The target is a bacterial polyketide cyclase.

Target sequence: MAHYRTTISSTWDAMTAFAYMADFSNAATWDPGVVTARQVSSSDVGLGTRFELLASFNGRQLPLTYEVTVFEPPRRVVLRAETDMVLSVDEITFSPSAQGCEVTYDADLRTRGWFKLTAPVIALLFKGIGTRARVGLERELNP

Starting minibinder sequence: DNKEEIKELIKELLKKVKKVLEEMGVENLDELMKTFEKGLKEIVKKNDPDLVFDFLAFVMFMTQ

Predicted starting complex, target first:
């Protein structure tokens, strides 16, 4: 199991930060590995909303569909993606502060089946991804 | 065929993963890389090629 957790101070109030982060169609603005992100369900962002994120490298496209499995504005949202090879669970929480809010991004990635043979390396690489995505998140949460 | 394309992707992936792990200063890098490569070869043998391509793409994305 790979795990990454970080806390970022934001100048936005908790509801504003929640609305931005829960809308994973925004992910391409803060995650450098995501080329495009779009909502693929038909309703306003809420429980059960689905987003398709595309990562692209060397001419290949990798789609990953996230679903909102917890929606508790303004304090907590959970998004989950499951494929035959991995399970990704991202929990984002928002705590009010004097300067705006504190945003905690808690990401878990599990390899499944035969792909567990690579788990030690995946765990190390995942920490690297988390560090790079944090830079983008800090920028977007403090415009 | 898919088999040769997968072999070339694995070669490229191993280079990038090794570079990232070297930059992170991991101990036992050679042992980690041998185990990783062995794991990838088993994954290729045991899974549909399309799923293998998706996984290799996913790991490559993680090296960015």
């Amino acid at each position: 199991m790979a795990h990454y957790r970080t806390t970022i101070s934001s100048t936005w109030d908790a509801m504003t930060a929640f609305a931005y982060m829960a809308d994973f169609s925004n992910a391409a603005t803060w995650d450098p590995g995501v080329v495009t992100a779009r909502q693929v369900s038909s309703s306003d962002v809420g429980l059960g909303t689905r987003f398709e994120l595309l990562a692209s490298f060397n001419g290949r496209q990798l789609p990953l569909t996230y679903e909102v499995t917890v929606f508790e504005p303004p304090r907590r949202v959970v998004l989950r993606a499951e494929t035959d090879m991995v399970l990704s669970v991202d929990e984002i929480t928002f705590s009010p502060s004097a300067q705006g809010c504190e945003v905690t991004y808690d990401a878990d990635l599990r390899t499944r089946g035969w792909f567990k043979l690579t788990a030690p390396v995946i765990a190390l690489l995942f920490k690297g991804i988390g560090t790079r995505a944090r830079v983008g998140l800090e920028r977007e949460l403090n415009p | 065929d898919n088999k040769e394309e997968i072999k070339e992707l694995i070669k490229e992936l191993l280079k990038k993963v090794k570079k990232v792990l070297e930059e992170m200063g991991v101990e036992n890098l050679d042992e980690l890389m041998k185990t990783f490569e062995k794991g990838l070869k088993e994954i290729v043998k045991k899974n549909d090629p399309d799923l293998v391509f998706d996984f290799l793409a996913f790991v490559m994305f993680m090296t960015q």

All structures and effects on binding described here were computed, not measured.

## Step 1: M60E

Predicted binding was essentially unchanged by M60E, so the starting design remained the template, the best design so far. In the binder's third helix, M60 had rested against target F57. Glutamate kept that contact and added a hydrogen bond to target N58, suggesting that the site accommodated a polar side chain without rewarding it.

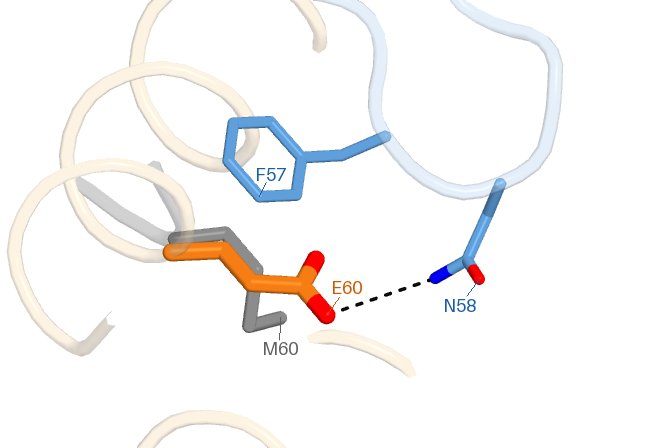
M60E beside target F57 and N58, with the old side chain in gray, the new one in orange and target residues in blue. Throughout, dashed lines are the polar contacts of just the one model drawn; a bond that most other predictions lack is treated as absent in the text.

## Step 2: I43M + D54R + M62I

This combination ranked far lower and was dropped. On the binder's second helix, residue 43 kept target F115 but lost W114. On the third, residue 54 kept target M85 but lost L62. Binder M62 had reached target L109, I122, L125, F126 and I129, while its backbone hydrogen-bonded to R132. The shorter, branched isoleucine gave up L109, F126 and that bond. Lost reach may have mattered, but no single edit could be blamed.

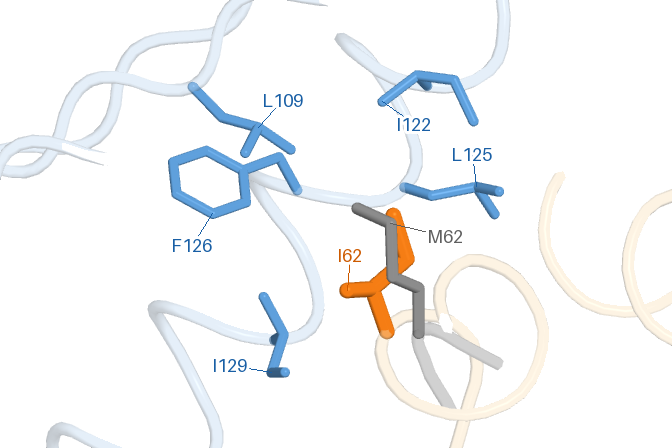
M62I with target L109, I122, L125, F126 and I129.

## Step 3: F55D + M62G

F55D + M62G was computed to be highly unfavorable, and the template stood. The variant could not be placed reliably on the target, so its contacts were unknown. In the template's third helix, F55 lay against target M85, F115 and T118, and M62 filled the hydrophobic patch around target I122 and F126. Aspartate brought charge to a largely nonpolar site, while glycine removed a side chain and tends to destabilize helices. Either could have been costly.

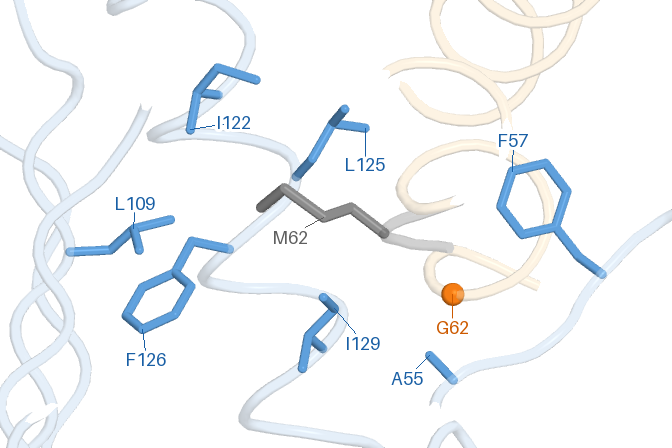
M62G, overlaid on the earlier design's pose, with target residues including L109, I122 and F126.

## Step 4: N47E

N47E ranked about level with the template and was not kept. In the loop between the binder's second and third helices, N47 had touched target F115. Glutamate reached W114 as well, but a charged group probably had little to gain beside these aromatic rings.

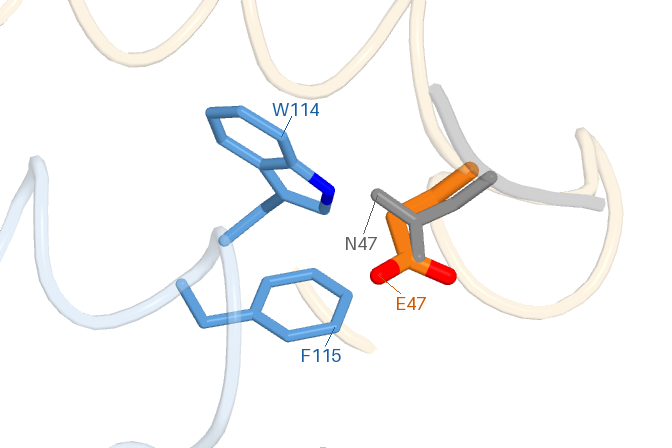
N47E with target W114 and F115.

## Step 5: F53M + F58M

The design with F53M + F58M ranked higher and became the template. Both edits replaced rigid rings on the third helix with flexible, nonpolar chains. F53 had leaned on target R60, which M53 only grazed. F58 had contacted target L62, M85, V86 and L109, whereas M58 retained just V86. The thinner contacts did not explain the gain. Methionine may have relieved crowding, though neither edit was tested alone.

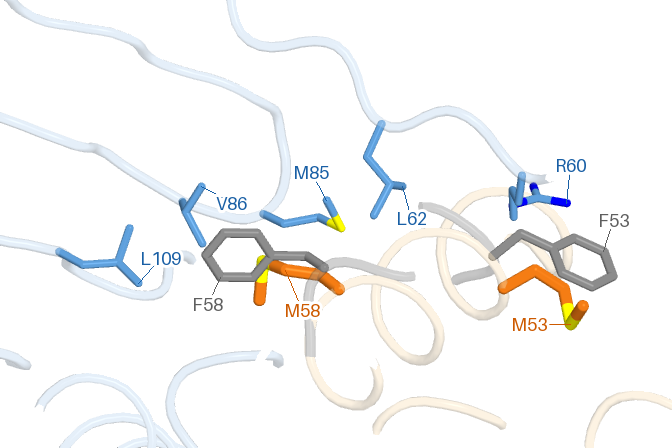
F58M and F53M with target R60, L62, M85, V86 and L109.

## Step 6: E42K + D50E + M60E

Predicted binding improved with E42K + D50E + M60E, and all three were carried forward. On the second helix, K42 kept glutamate's contact with target L117 and added W114, a ring well suited to lysine's long chain and positive charge. On the third, D50 had made a backbone hydrogen bond with target R60, and the longer E50 formed a salt bridge with it. Binder residue 60 traded target F57 for a hydrogen bond and packing with N58. Since M60E had been neutral earlier, the other edits were likelier sources of the gain, but their shares were unknown.

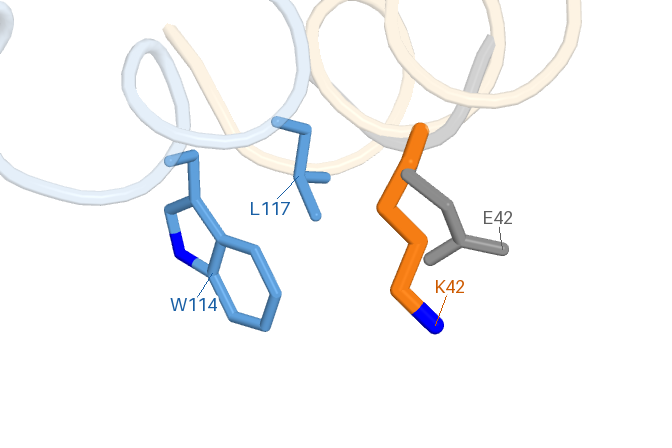
E42K with target W114 and L117.

## Step 7: L51H + M58V

L51H + M58V ranked much worse and was discarded. Early in the third helix, L51 had packed against target D84 and F115. Histidine hydrogen-bonded to D84 but no longer lay against F115. Binder M58 had been touching target F57 and V86, while the short valine merely brushed target L62. The new hydrogen bond apparently could not make up for the nonpolar packing lost across both sites.

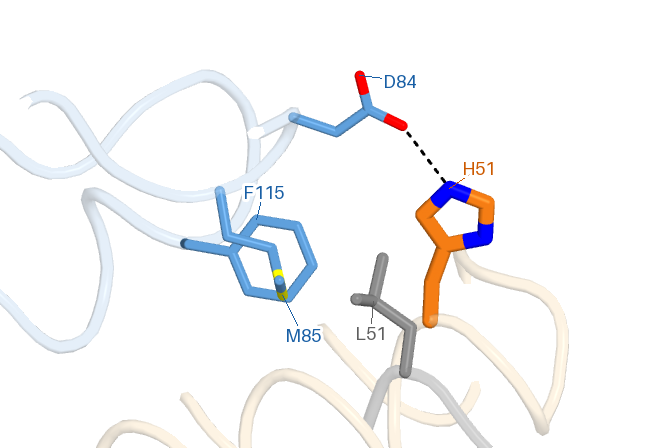
L51H with target D84, M85 and F115.

## Step 8: L21I + L40K + E50M

These edits were predicted to diminish binding sharply, and none was kept. No trustworthy arrangement of the complex emerged. In the template, L21 on the first helix met target V121 and L124, L40 on the second met T118, and E50 paired with R60. The variant altered the shape of the first side chain, put a charge on the second and removed the charge of the third. Their separate effects could not be resolved.

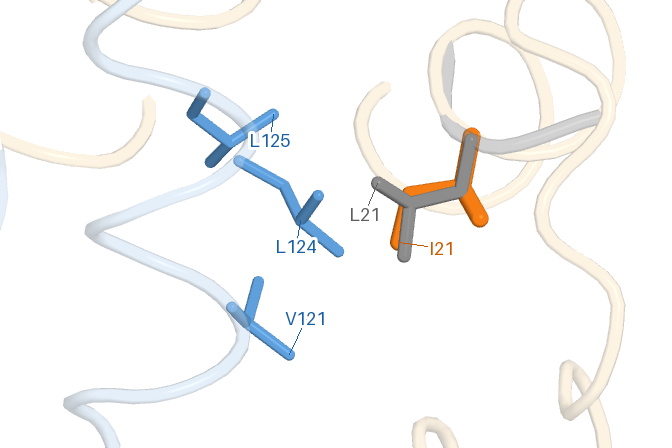
L21I, overlaid on the earlier design's pose, with target V121, L124 and L125.

## Step 9: L40F

On its own, L40F ranked far below the template, which was retained. Leucine on the second helix had sat against target T118, but the larger phenylalanine hardly made contact. Both are hydrophobic, so shape was the likely problem: the ring may not have fitted the space that leucine occupied.

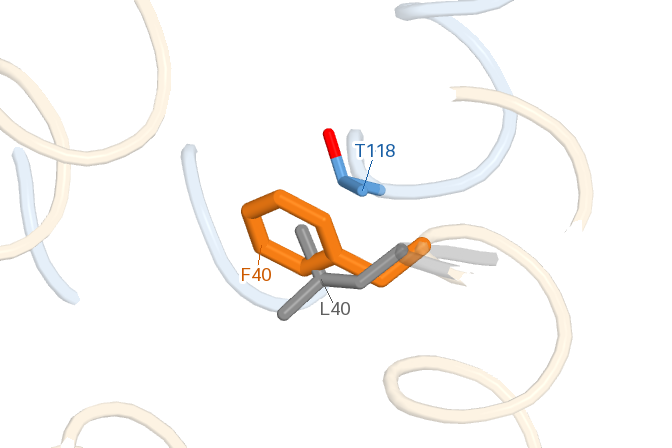
L40F with target T118.

## Step 10: E50Q + M58L

Predicted binding was reduced by E50Q + M58L, so the template stayed. Neutral glutamine could not sustain the salt bridge to target R60 and scarcely touched it. Further along the third helix, L58 kept target V86 but exchanged F57 for L62. Hydrogen bonds from binder F61's backbone to target R132 and from binder Q64 to target N58 also disappeared. Either the missing charge or a shift in the helix could have contributed.

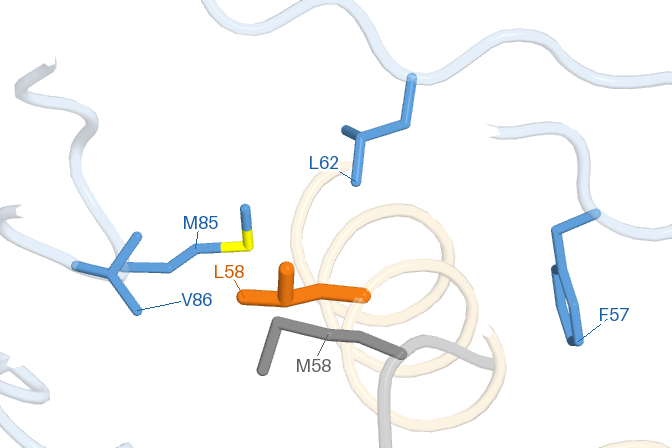
M58L with target F57, L62, M85 and V86.

## Step 11: F36D + K46R

F36D + K46R was computed to be strongly unfavorable and was set aside. Its position on the target was too uncertain to read contacts from. On the template's second helix, F36 covered target T118 and V121, and K46 lay against W114. Arginine preserved a long, positive side chain, whereas aspartate replaced a hydrophobic ring with a small acid. F36D was therefore the more plausible cause, although it was not isolated.

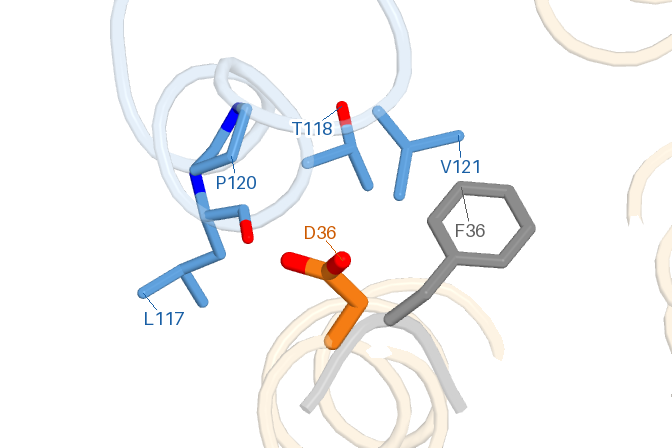
F36D, overlaid on the earlier design's pose, with target L117, T118, P120 and V121.

## Step 12: L40F + L51Y

This pair ranked lower and was not adopted. Binder F40 again made only glancing contact with target T118. Tyrosine at binder position 51 moved from leucine's partners, target D84 and F115, to M85 and W114, while binder I43 and N47 also lost F115. The drop was smaller than with L40F alone, so tyrosine may have partly compensated, but its value without F40 remained untested.

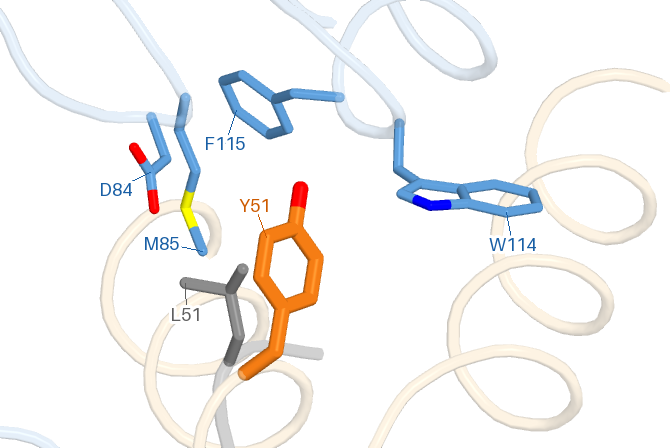
L51Y with target D84, M85, W114 and F115.

## Step 13: E60K

E60K left predicted binding about the same, and glutamate stayed in the template. Lysine still lay against target N58 but lost the hydrogen bond. Even reversing the charge hardly mattered, suggesting that this third-helix position contributed little through polar interactions.

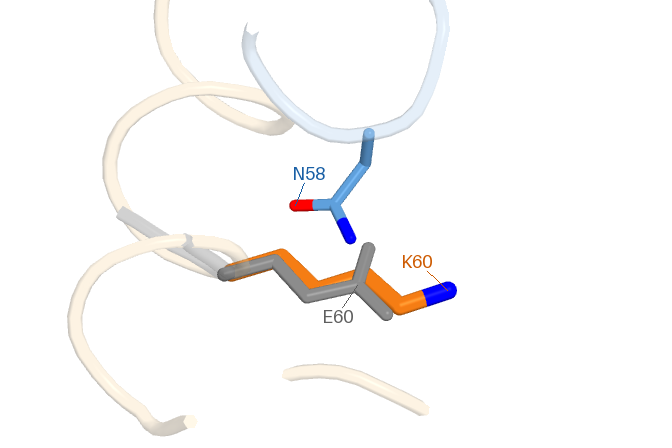
E60K with target N58.

## Step 14: F36L + A57V + V59N

The variant carrying F36L + A57V + V59N ranked far worse and was dropped. It had no dependable modelled placement. In the template, F36 contacted target T118 and V121, while on the third helix A57 sat against target F57 and R60, and V59 against I122. Leucine offered less surface, valine added bulk at a possibly tight spot, and asparagine brought polarity to a nonpolar partner. Any of these might have disrupted the fit.

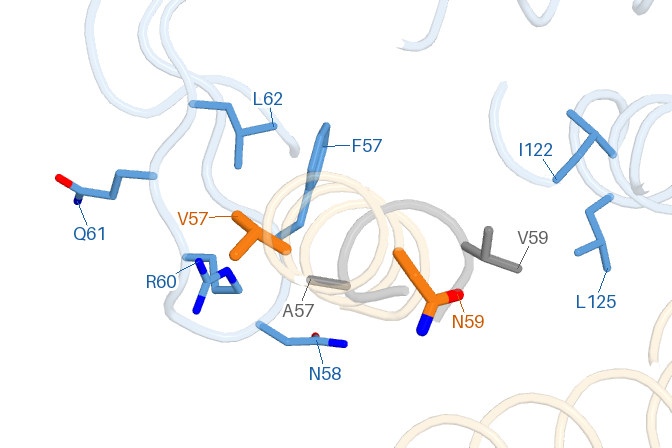
A57V and V59N, overlaid on the earlier design's pose, with target residues including F57, R60 and I122.

## Step 15: I43A

I43A was predicted to diminish binding, so isoleucine was retained. From the second helix, I43 had spanned target W114 and F115, but alanine reached only F115. Added contacts from the binder's third helix did not offset the change. Methionine had also lost W114 in step 2, suggesting that isoleucine's branched bulk suited this aromatic pair.

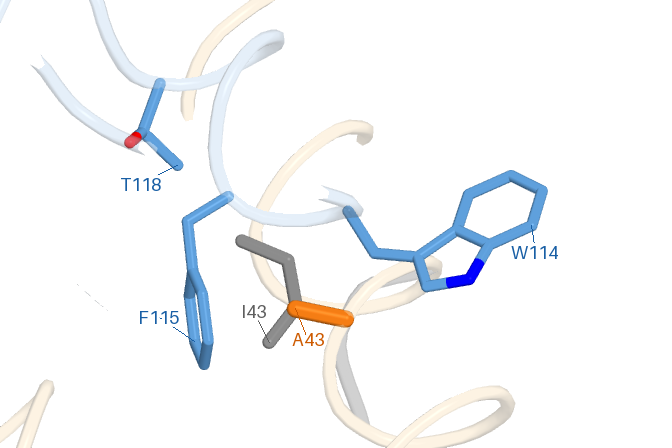
I43A with target W114, F115 and T118.

## Step 16: F61I

F61I was predicted to boost binding and entered the template. Near the end of the third helix, phenylalanine had contacted target G33, F57 and I129. Isoleucine instead settled along the target strand at A55, S56 and F57. The backbone hydrogen bond to target R132 passed from binder residue 61 to M62, and binder E60 moved from target N58 to F57. The more compact side chain may have let the helix end sit better against the strand.

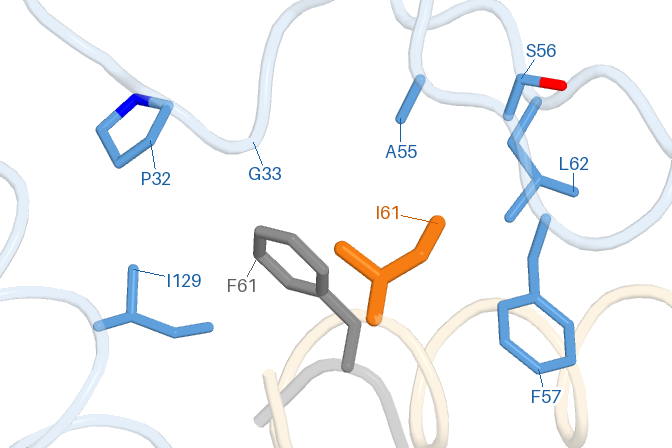
F61I with target residues including G33, A55, S56, F57 and I129.

## Step 17: E60V

E60V ranked neither clearly higher nor lower, and the template was kept. Valine touched target F57 just as glutamate had. With methionine, glutamate, lysine and valine all tolerated, binder position 60 seemed to demand no particular chemistry.

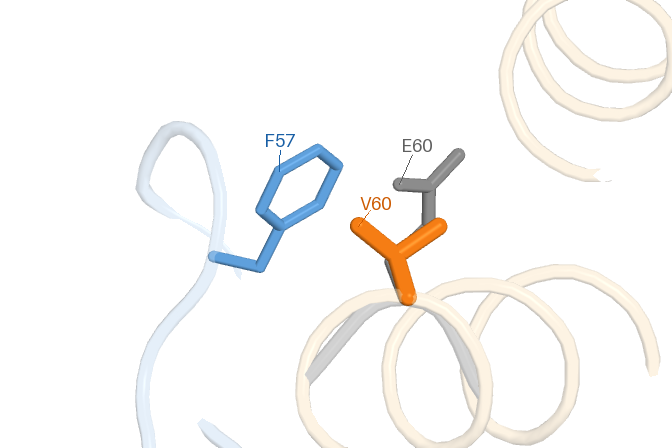
E60V with target F57.

## What the predictions favor

The best design was the template from step 16, carrying E42K + D50E + F53M + F58M + M60E + F61I. It ranked far higher than the starting design, and its interface was predicted with confidence.

Final sequence: DNKEEIKELIKELLKKVKKVLEEMGVENLDELMKTFEKGLKKIVKKNDPELVMDFLAMVEIMTQ

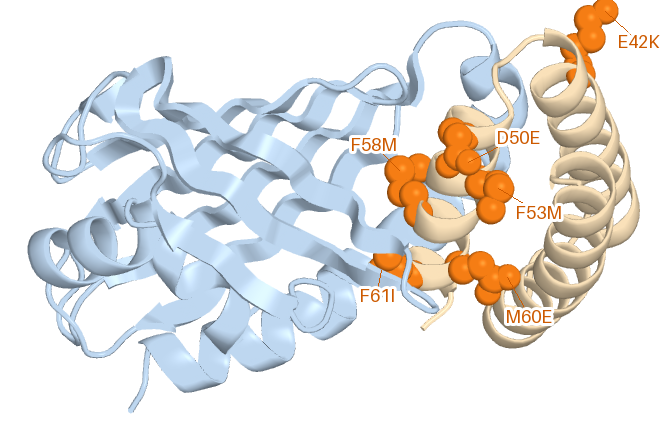
The final complex, with the target in pale blue, the binder in pale orange and side chains that differ from the start as orange spheres.

The predictions favor well-fitted nonpolar cover of the target's helical stretch from W114 to I129. Binder L21, F36, L40, I43, F55, V59 and M62 supplied much of it. The clearest evidence supported leucine at 40 against target T118 and isoleucine at 43 against W114 and F115. The case for a long methionine at 62, rings at 36 and 55, and leucine at 21 and 51 rested on combined edits.

Against the target's strands, the predictions favor isoleucine over phenylalanine at binder position 61 and, less certainly, methionines at 53 and 58. Charges appeared useful where they had suitable partners, with binder E50 and D54 facing target R60 and binder K42 beside target W114. Binder position 60 tolerated varied side chains, and 47 accepted asparagine or glutamate.

The changes to avoid are a ring at binder position 40, alanine at 43 and, probably, charged or polar replacements in the nonpolar patch. Extra contacts or hydrogen bonds did not by themselves improve predicted binding, and the fit of each side chain appeared to matter more.